Researcher: The target is a translational machinery protein from Flavobacterium, possibly just one domain of it.

Target sequence: MKIEKKIGIYLDHSQAQFVNYHSDSENLETIDSDFTHFEKEKSLSKSENAMHNKEQQELGTFFKKIAKSIIDFDDVLLFGPTDAKAELFNYLRSEHKFDKIKMEVKSSDKLSENQKNEFVKDHFDKLLNHK

Starting minibinder, 69 residues: SEEERRELKEYLVDELEEAVRNHRENIEDGDEGQFSKIFLNSIVSQVSAEYGVDISPEEVRRRYLERLQ

A model of the two together, with the target as the first chain:
Amino acid sequence: MKIEKKIGIYLDHSQAQFVNYHSDSENLETIDSDFTHFEKEKSLSKSENAMHNKEQQELGTFFKKIAKSIIDFDDVLLFGPTDAKAELFNYLRSEHKFDKIKMEVKSSDKLSENQKNEFVKDHFDKLLNHK
Amino acid sequence: SEEERRELKEYLVDELEEAVRNHRENIEDGDEGQFSKIFLNSIVSQVSAEYGVDISPEEVRRRYLERLQ
């Protein structure tokens, strides 16, 4: 059996939600970042350099977890309302083991679960129609 | 026919189990070597829709666990 394995990832700096092609699920699998928790501690702390370093470490850990989750997919859509999708894309392209994966980045507003499912379906359906 | 669909489902569950087995080998980087729930849910959903066959992640996972050895 050969199919092109497809998945969408809706993300910001605090959470990545995995959106299946052909799914109606309202319970998306998620990977969480401590970035929002870290920003809360930052407001309580006066040491910007120490907090900046921890912030970068948390983003790296977050992106690494996402990368592990998609290694065996063929087509990946990164979307969402913040710059996190572009930052993740740049990280993944810096690693040669992800070169085989077709990736696209699209901007979106904040979306409901149903809207995320439709966004991913519309994206991959258009790719099939052009091929 | 219903028999042909049941045979197709059985074949697809076998193929999905193999994909999960291969995926687990790719993601073990010092981890416990557990199922990737993200991968399993995604490929089952996509295969079910593409072939018009009702397959649950649980039945694929069950077959994977039965074949550990």

Where does the binder sit?

Modeller: Its two helices and their connecting loop lie against the target's N-terminal segment, strand residues including F18, and the stretch from K68 to F73. All structures and binding effects here are computed, not measured. Each step is compared with the reference, the best design so far.

Researcher: S42A and S45A change the binder's second helix. S42 hydrogen-bonds to the backbone of target K6 and rests on F73, while S45 bonds to the backbone of target H22. What happens?

Modeller: The modelled interface improves, and this becomes the reference. A42 stays on target F73, and A45 only grazes N20, Y21 and H22. Binder E28 and F35 gain contact with target K68 and S69. Alanine favors helices and is easier to bury than serine, which may outweigh the lost bonds, though neither edit is tested alone.

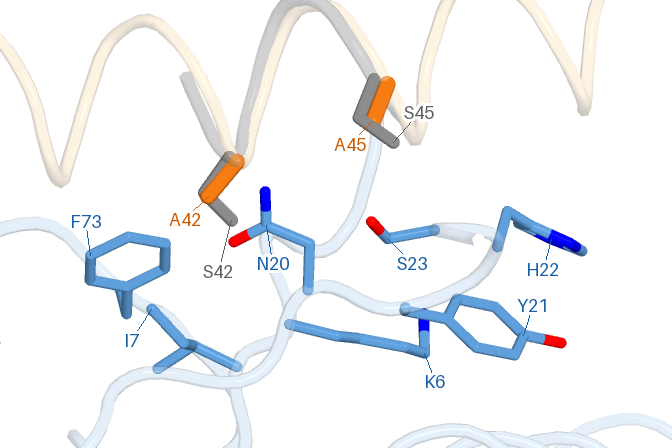
S42A and S45A near target K6, H22 and F73, with old side chains gray, new ones orange and target residues blue. These views use one predicted model apiece and draw its polar contacts as dashes; the discussion ignores those that don't recur across predictions.

Researcher: Binder I38, in the same helix, lies against target F18 and E29. What about I38F?

Modeller: It is predicted to destabilize the complex greatly. The ring additionally reaches target I7 and F73, but binder E15 leaves M1 and binder N26 loses its packing against D72. The extra bulk probably disturbs the fit elsewhere.

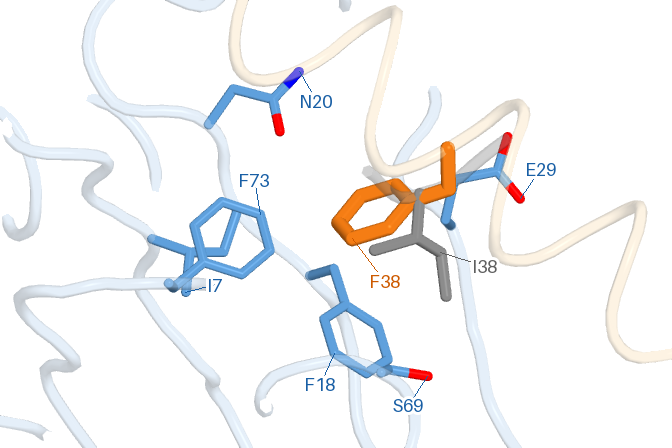
I38F among target I7, F18, E29 and F73.

Researcher: In the first helix, N26 touches and hydrogen-bonds to target D72. How does N26L fare?

Modeller: The modelled interface is about as good as before, so the reference stays. Leucine merely brushes target K68, and binder E28 loses its salt bridge to that lysine. Both polar links seem dispensable.

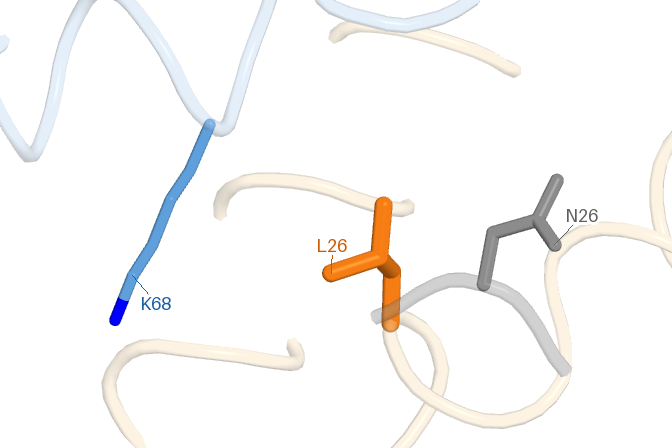
N26L near target K68, with the old binder laid onto the new pose.

Researcher: E15R reverses a charge in the first helix, where E15 touches target M1 and bonds to its backbone. Does that matter?

Modeller: It is expected to neither help nor hurt, and isn't kept. Arginine still lies against M1, though the hydrogen bond goes, as does binder E28's bridge to target K68. A long side chain of either charge may suffice here.

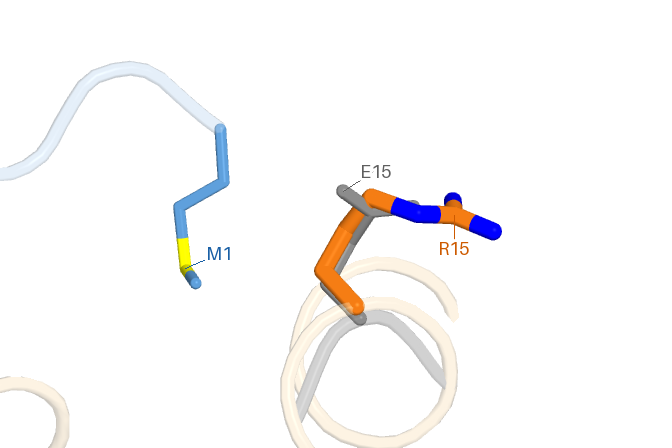
E15R beside target M1.

Researcher: Take F39E with A42L. Binder F39 sits against target K5, D72 and F73, and A42 against F73.

Modeller: The modelled interface deteriorates sharply, and the binder shifts position. E39 meets target S69 and D72, bringing negative charges together, while L42 reaches F18, E29 and F73. Repulsion, the missing ring and crowding could each contribute.

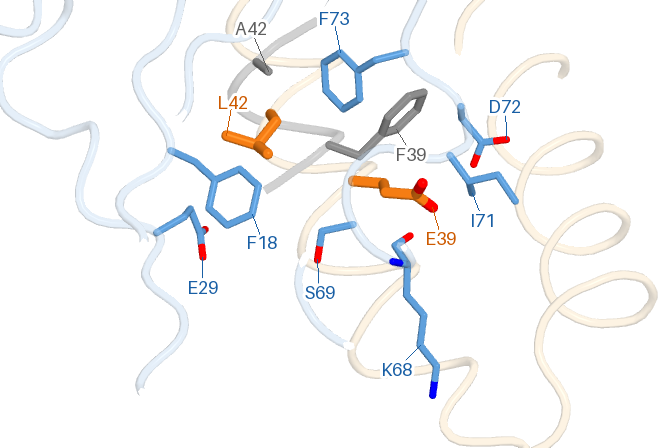
F39E and A42L near target F18, E29, S69, D72 and F73.

Researcher: What does A42N do on its own, replacing the methyl group that rests on target F73?

Modeller: It is expected to hurt a great deal. Asparagine hydrogen-bonds to target N20 and the K6 backbone and touches I7 and F73, yet binder E28 and V47 lose hold of target K68 and M1. The new bonds apparently cannot pay for a larger polar group in a tight space.

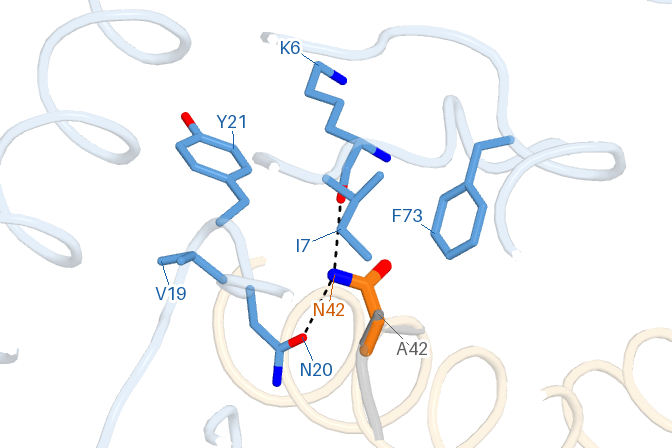
A42N among target K6, I7, N20 and F73.

Researcher: Next door, binder N41 only skims target N20 and E29. And N41Y?

Modeller: That edit is predicted to destabilize the complex. Tyrosine just grazes target N20 and L28, so the ring finds no real partner, but the contacts don't explain why it does harm.

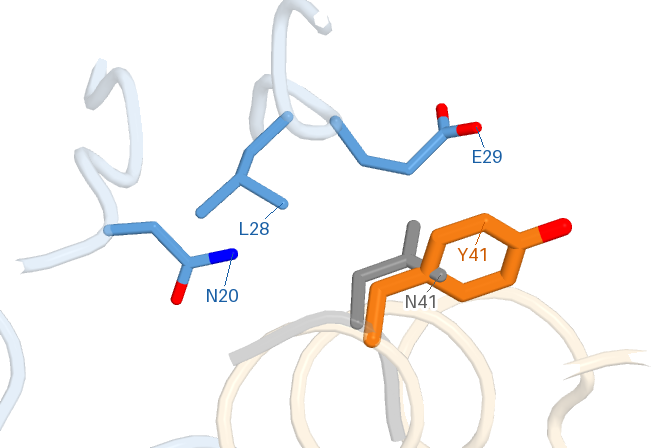
N41Y near target N20, L28 and E29.

Researcher: S36V and K37R come together in the second helix. S36 has no lasting target contact, and K37 lies along target E29 in a salt bridge. What is the outcome?

Modeller: The pair is expected to help and joins the reference. R37 keeps the bridge, and V36 stays clear of the target. Farther off, binder L8 gains target M1, Y11 moves its backbone bond from M1 to I3, and E15 leaves M1. Arginine's broad charged group may suit the carboxylate better, but the credit can't be divided.

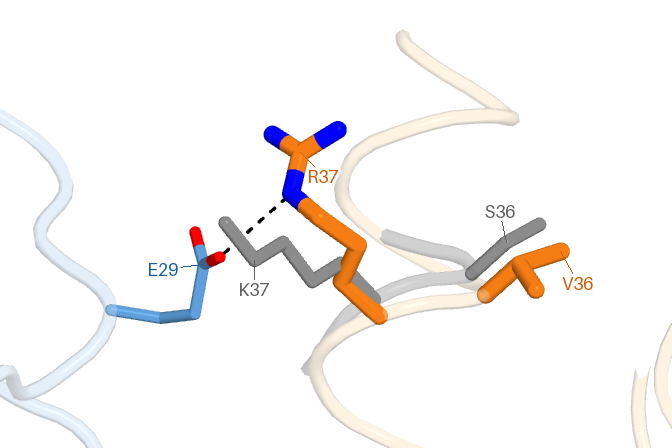
K37R and S36V, with target E29.

Researcher: How about N22F with Y51R? Binder N22, in the first helix, hydrogen-bonds to target D72, and Y51, in the second, rests on M1.

Modeller: The modelled interface deteriorates. F22 lies on target I71 instead, R51 hardly reaches M1, and binder F39 loses D72 and F73. Giving up either the polar partner for D72 or the aromatic cover for M1 could be responsible.

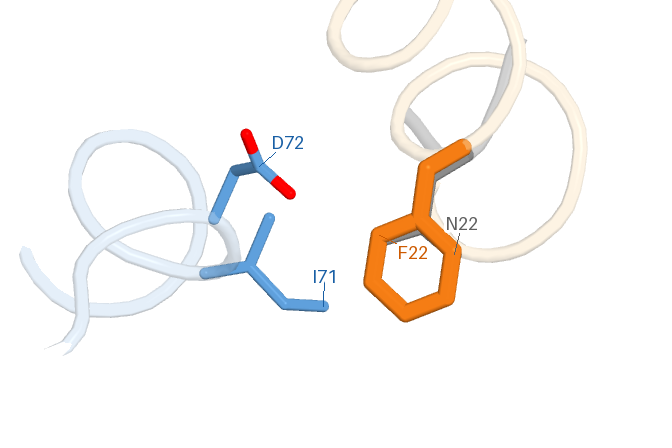
N22F beside target I71 and D72.

Researcher: I27V trims a loop residue touching target K68, and A45S restores serine where alanine grazes target N20, Y21 and H22. Any effect?

Modeller: Predicted stability is essentially unchanged, and the reference stands. V27 still touches K68, and S45 makes only glancing contacts, without its original hydrogen bond. Both positions seem to tolerate these modest swaps.

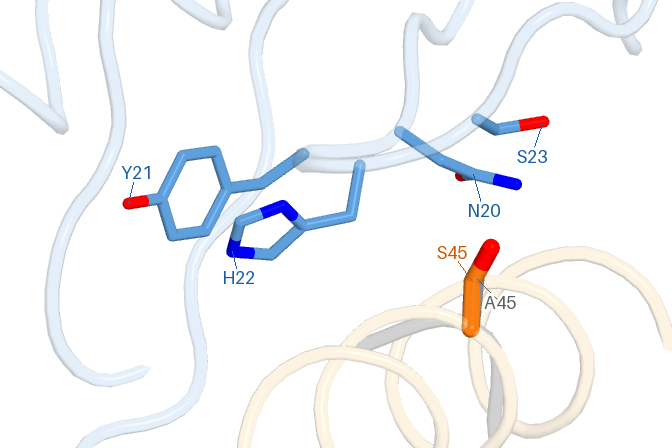
A45S near target N20, Y21, H22 and S23.

Researcher: Binder E15 now forms a salt bridge with target K5, while E50, in the second helix, brushes I3, Y21 and H22. What do E15Q and E50K do?

Modeller: Together they are expected to make little difference, and aren't adopted. Q15 hydrogen-bonds to K5, perhaps standing in for the bridge, and K50 remains peripheral, near target K2 and I3.

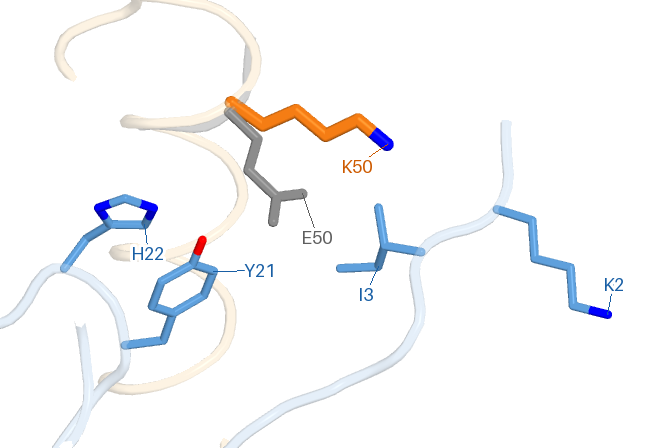
E50K near target K2, I3, Y21 and H22.

Researcher: R21 in the binder's first helix makes no persistent contact with the target. What about R21V?

Modeller: The modelled interface holds level, so the reference is unchanged. Valine makes no lasting contact either. Binder E15 and L16 pick up target M1 as L8 releases it and Y11 leaves I3, suggesting that the target's tail has comparable ways to settle.

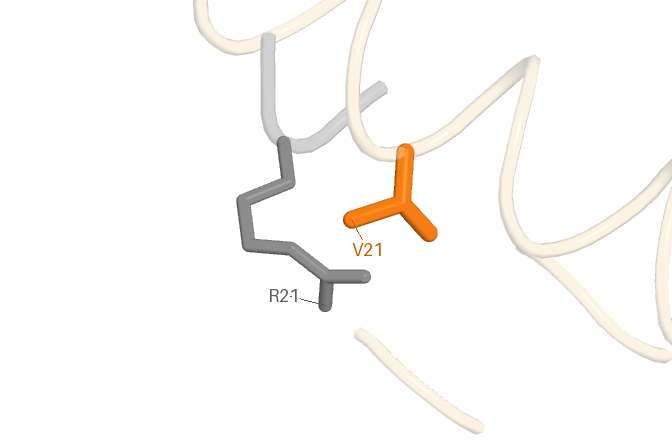
R21V with the old binder laid onto the new pose and no target residue close enough to draw.

Researcher: I43V shortens a second-helix side chain lying against target K5. How does it compare?

Modeller: It is predicted to leave the complex about as stable, and isn't carried forward. Valine touches target K5 and F73, and binder A42 gains I7. Slightly closer packing may offset the missing carbon.

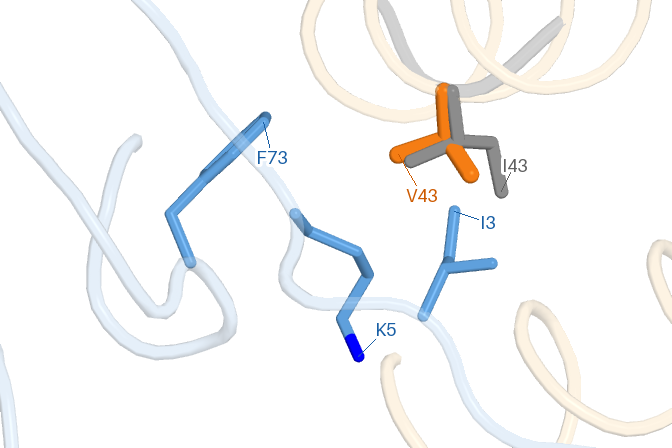
I43V beside target I3, K5 and F73.

Researcher: In the binder's loop, D29 hydrogen-bonds through its backbone to target K68. What follows from D29Q?

Modeller: It is expected to hurt. Glutamine has no stable contact with the target, and binder Y11 switches from target I3 to M1. Since the lost bond came from the backbone, aspartate may work by shaping the loop, with its charge also suiting the nearby lysine.

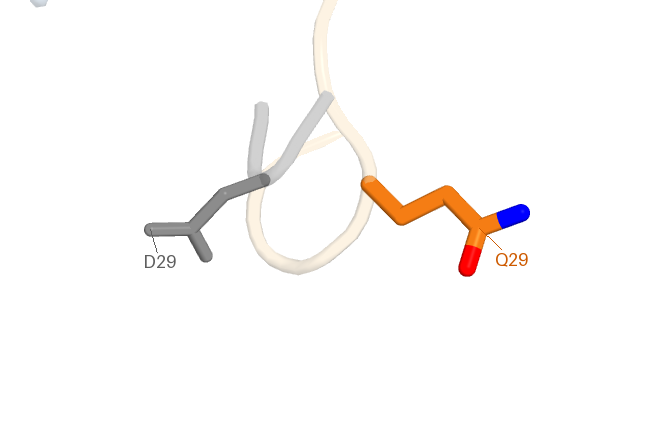
D29Q with the old binder laid onto the new pose and no target residue within drawing range.

Researcher: Back at binder A42, against target F73, what does A42V do?

Modeller: The complex is predicted to be strongly destabilized. Valine contacts target I7, N20 and F73, but binder F39 loses D72 and F73, and binder N22 loses its packing on D72. With asparagine also faring badly, size looks like the problem: a larger residue probably wedges the helix away.

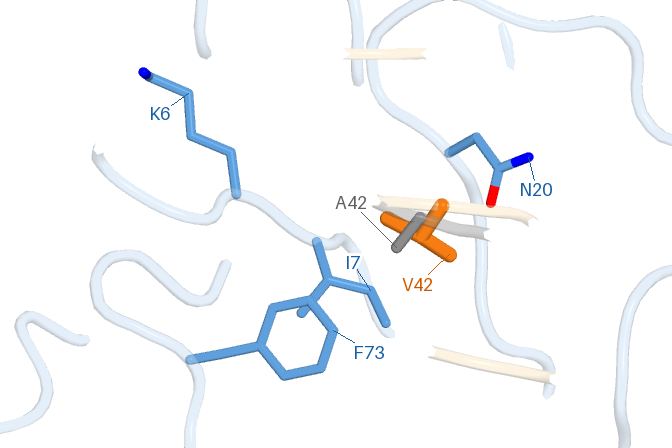
A42V among target K6, I7, N20 and F73.

Researcher: Farther along that helix, A49 leans on target H22. And A49G?

Modeller: This edit is predicted to stabilize the complex, giving a new reference. Glycine scarcely touches H22. Removing the methyl might ease crowding or let the helix flex, though the contacts alone don't account for the gain.

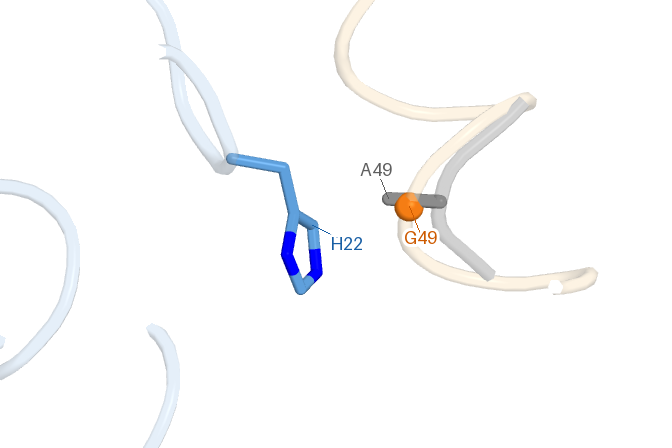
A49G beside target H22.

Researcher: Consider L8I with F39Y. Binder L8, in the first helix, touches target M1, and F39 lies against K5, D72 and F73.

Modeller: The modelled interface neither improves nor deteriorates appreciably, so the reference stays. Both residues keep their partners, while binder Q34, Q46 and V47 add contacts with target I31, Y21 and I3 respectively. Preserving a hydrophobic chain at 8 and a ring at 39 seems enough.

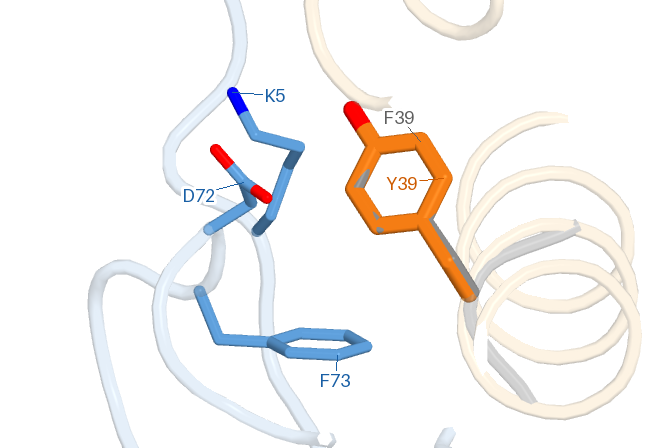
F39Y against target K5, D72 and F73.

Researcher: G30 in the binder's loop just brushes target K68. What happens with G30W?

Modeller: It is expected to hurt badly. Tryptophan finds no steady partner. Binder H23 and N26 gain bonds to target D72, but L8 loses M1, and Y11 loses K2 and its bond to I3. The loop may need a backbone shape that glycine adopts most easily.

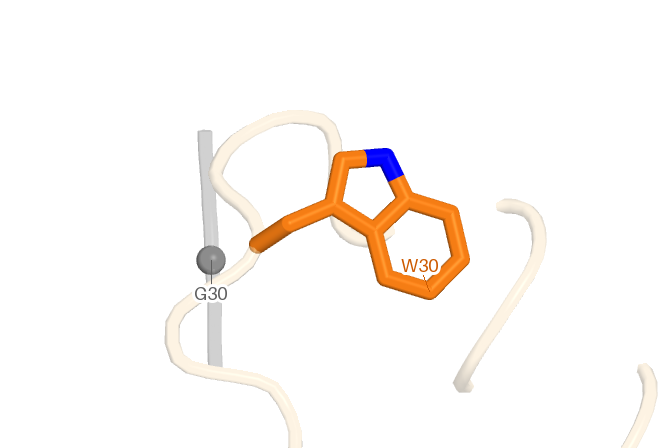
G30W with the old binder laid onto the new pose and no target residue near enough to show.

Researcher: Binder E50 lightly touches target I3, K6, Y21 and H22. How does E50F fare?

Modeller: The modelled interface deteriorates severely. The ring settles on target I3, while binder L8 and Y11 lose M1, and Y11 also loses K2. Lysine was tolerated here alongside E15Q, so the likelier cause is the ring displacing the target's tail, rather than the loss of negative charge.

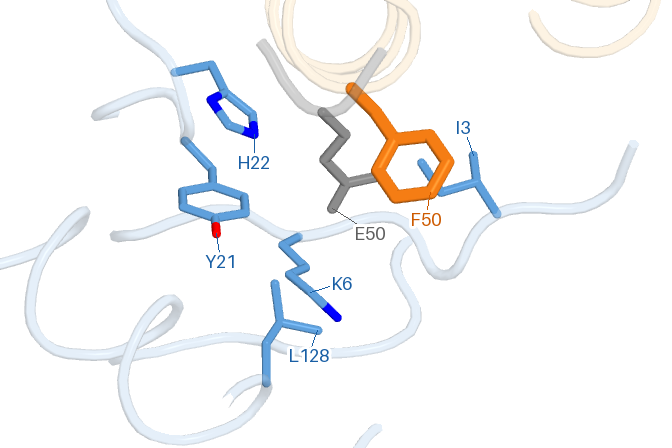
E50F near target I3, K6, Y21 and H22.

Researcher: Which design is best overall?

Modeller: The one carrying S36V, K37R, S42A, S45A and A49G. It is predicted to bind far better than the start, with a confidently modelled interface.

Final sequence: SEEERRELKEYLVDELEEAVRNHRENIEDGDEGQFVRIFLNAIVAQVSGEYGVDISPEEVRRRYLERLQ

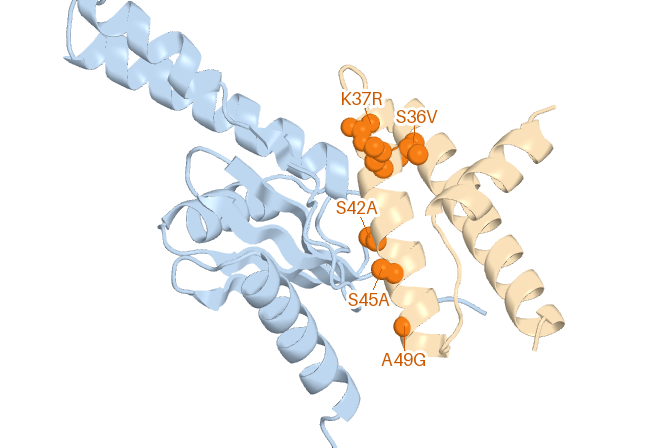
The final complex, with the target pale blue, the binder pale orange and side chains that differ from the start as orange spheres.

Researcher: So what does this target want from a binder?

Modeller: The predictions favor a second helix lying close against target F18 and F73, with isoleucine at binder position 38, an aromatic ring at 39, alanine at 42 and a branched hydrophobic residue at 43. Positions 45 and 49 do well small, with glycine preferred at 49.

Around that core, binder R37 pairs with target E29, binder N22 offers a hydrogen bond to target D72, and binder Q46 bonds to the backbone of target E4 and K6. Binder L8, Y11 and Y51 cover the target's N-terminal tail. These roles come mainly from modelled contacts, without single edits to confirm them. The binder's loop, beside target K68, is best left with D29 and G30.

The predictions disfavor enlarging binder position 42, placing rings at 30, 38, 41 or 50, and probably putting an acid at 39 beside target D72. On this surface, extra contacts at one residue often come with losses elsewhere, so a close overall fit appears to matter more than added bulk.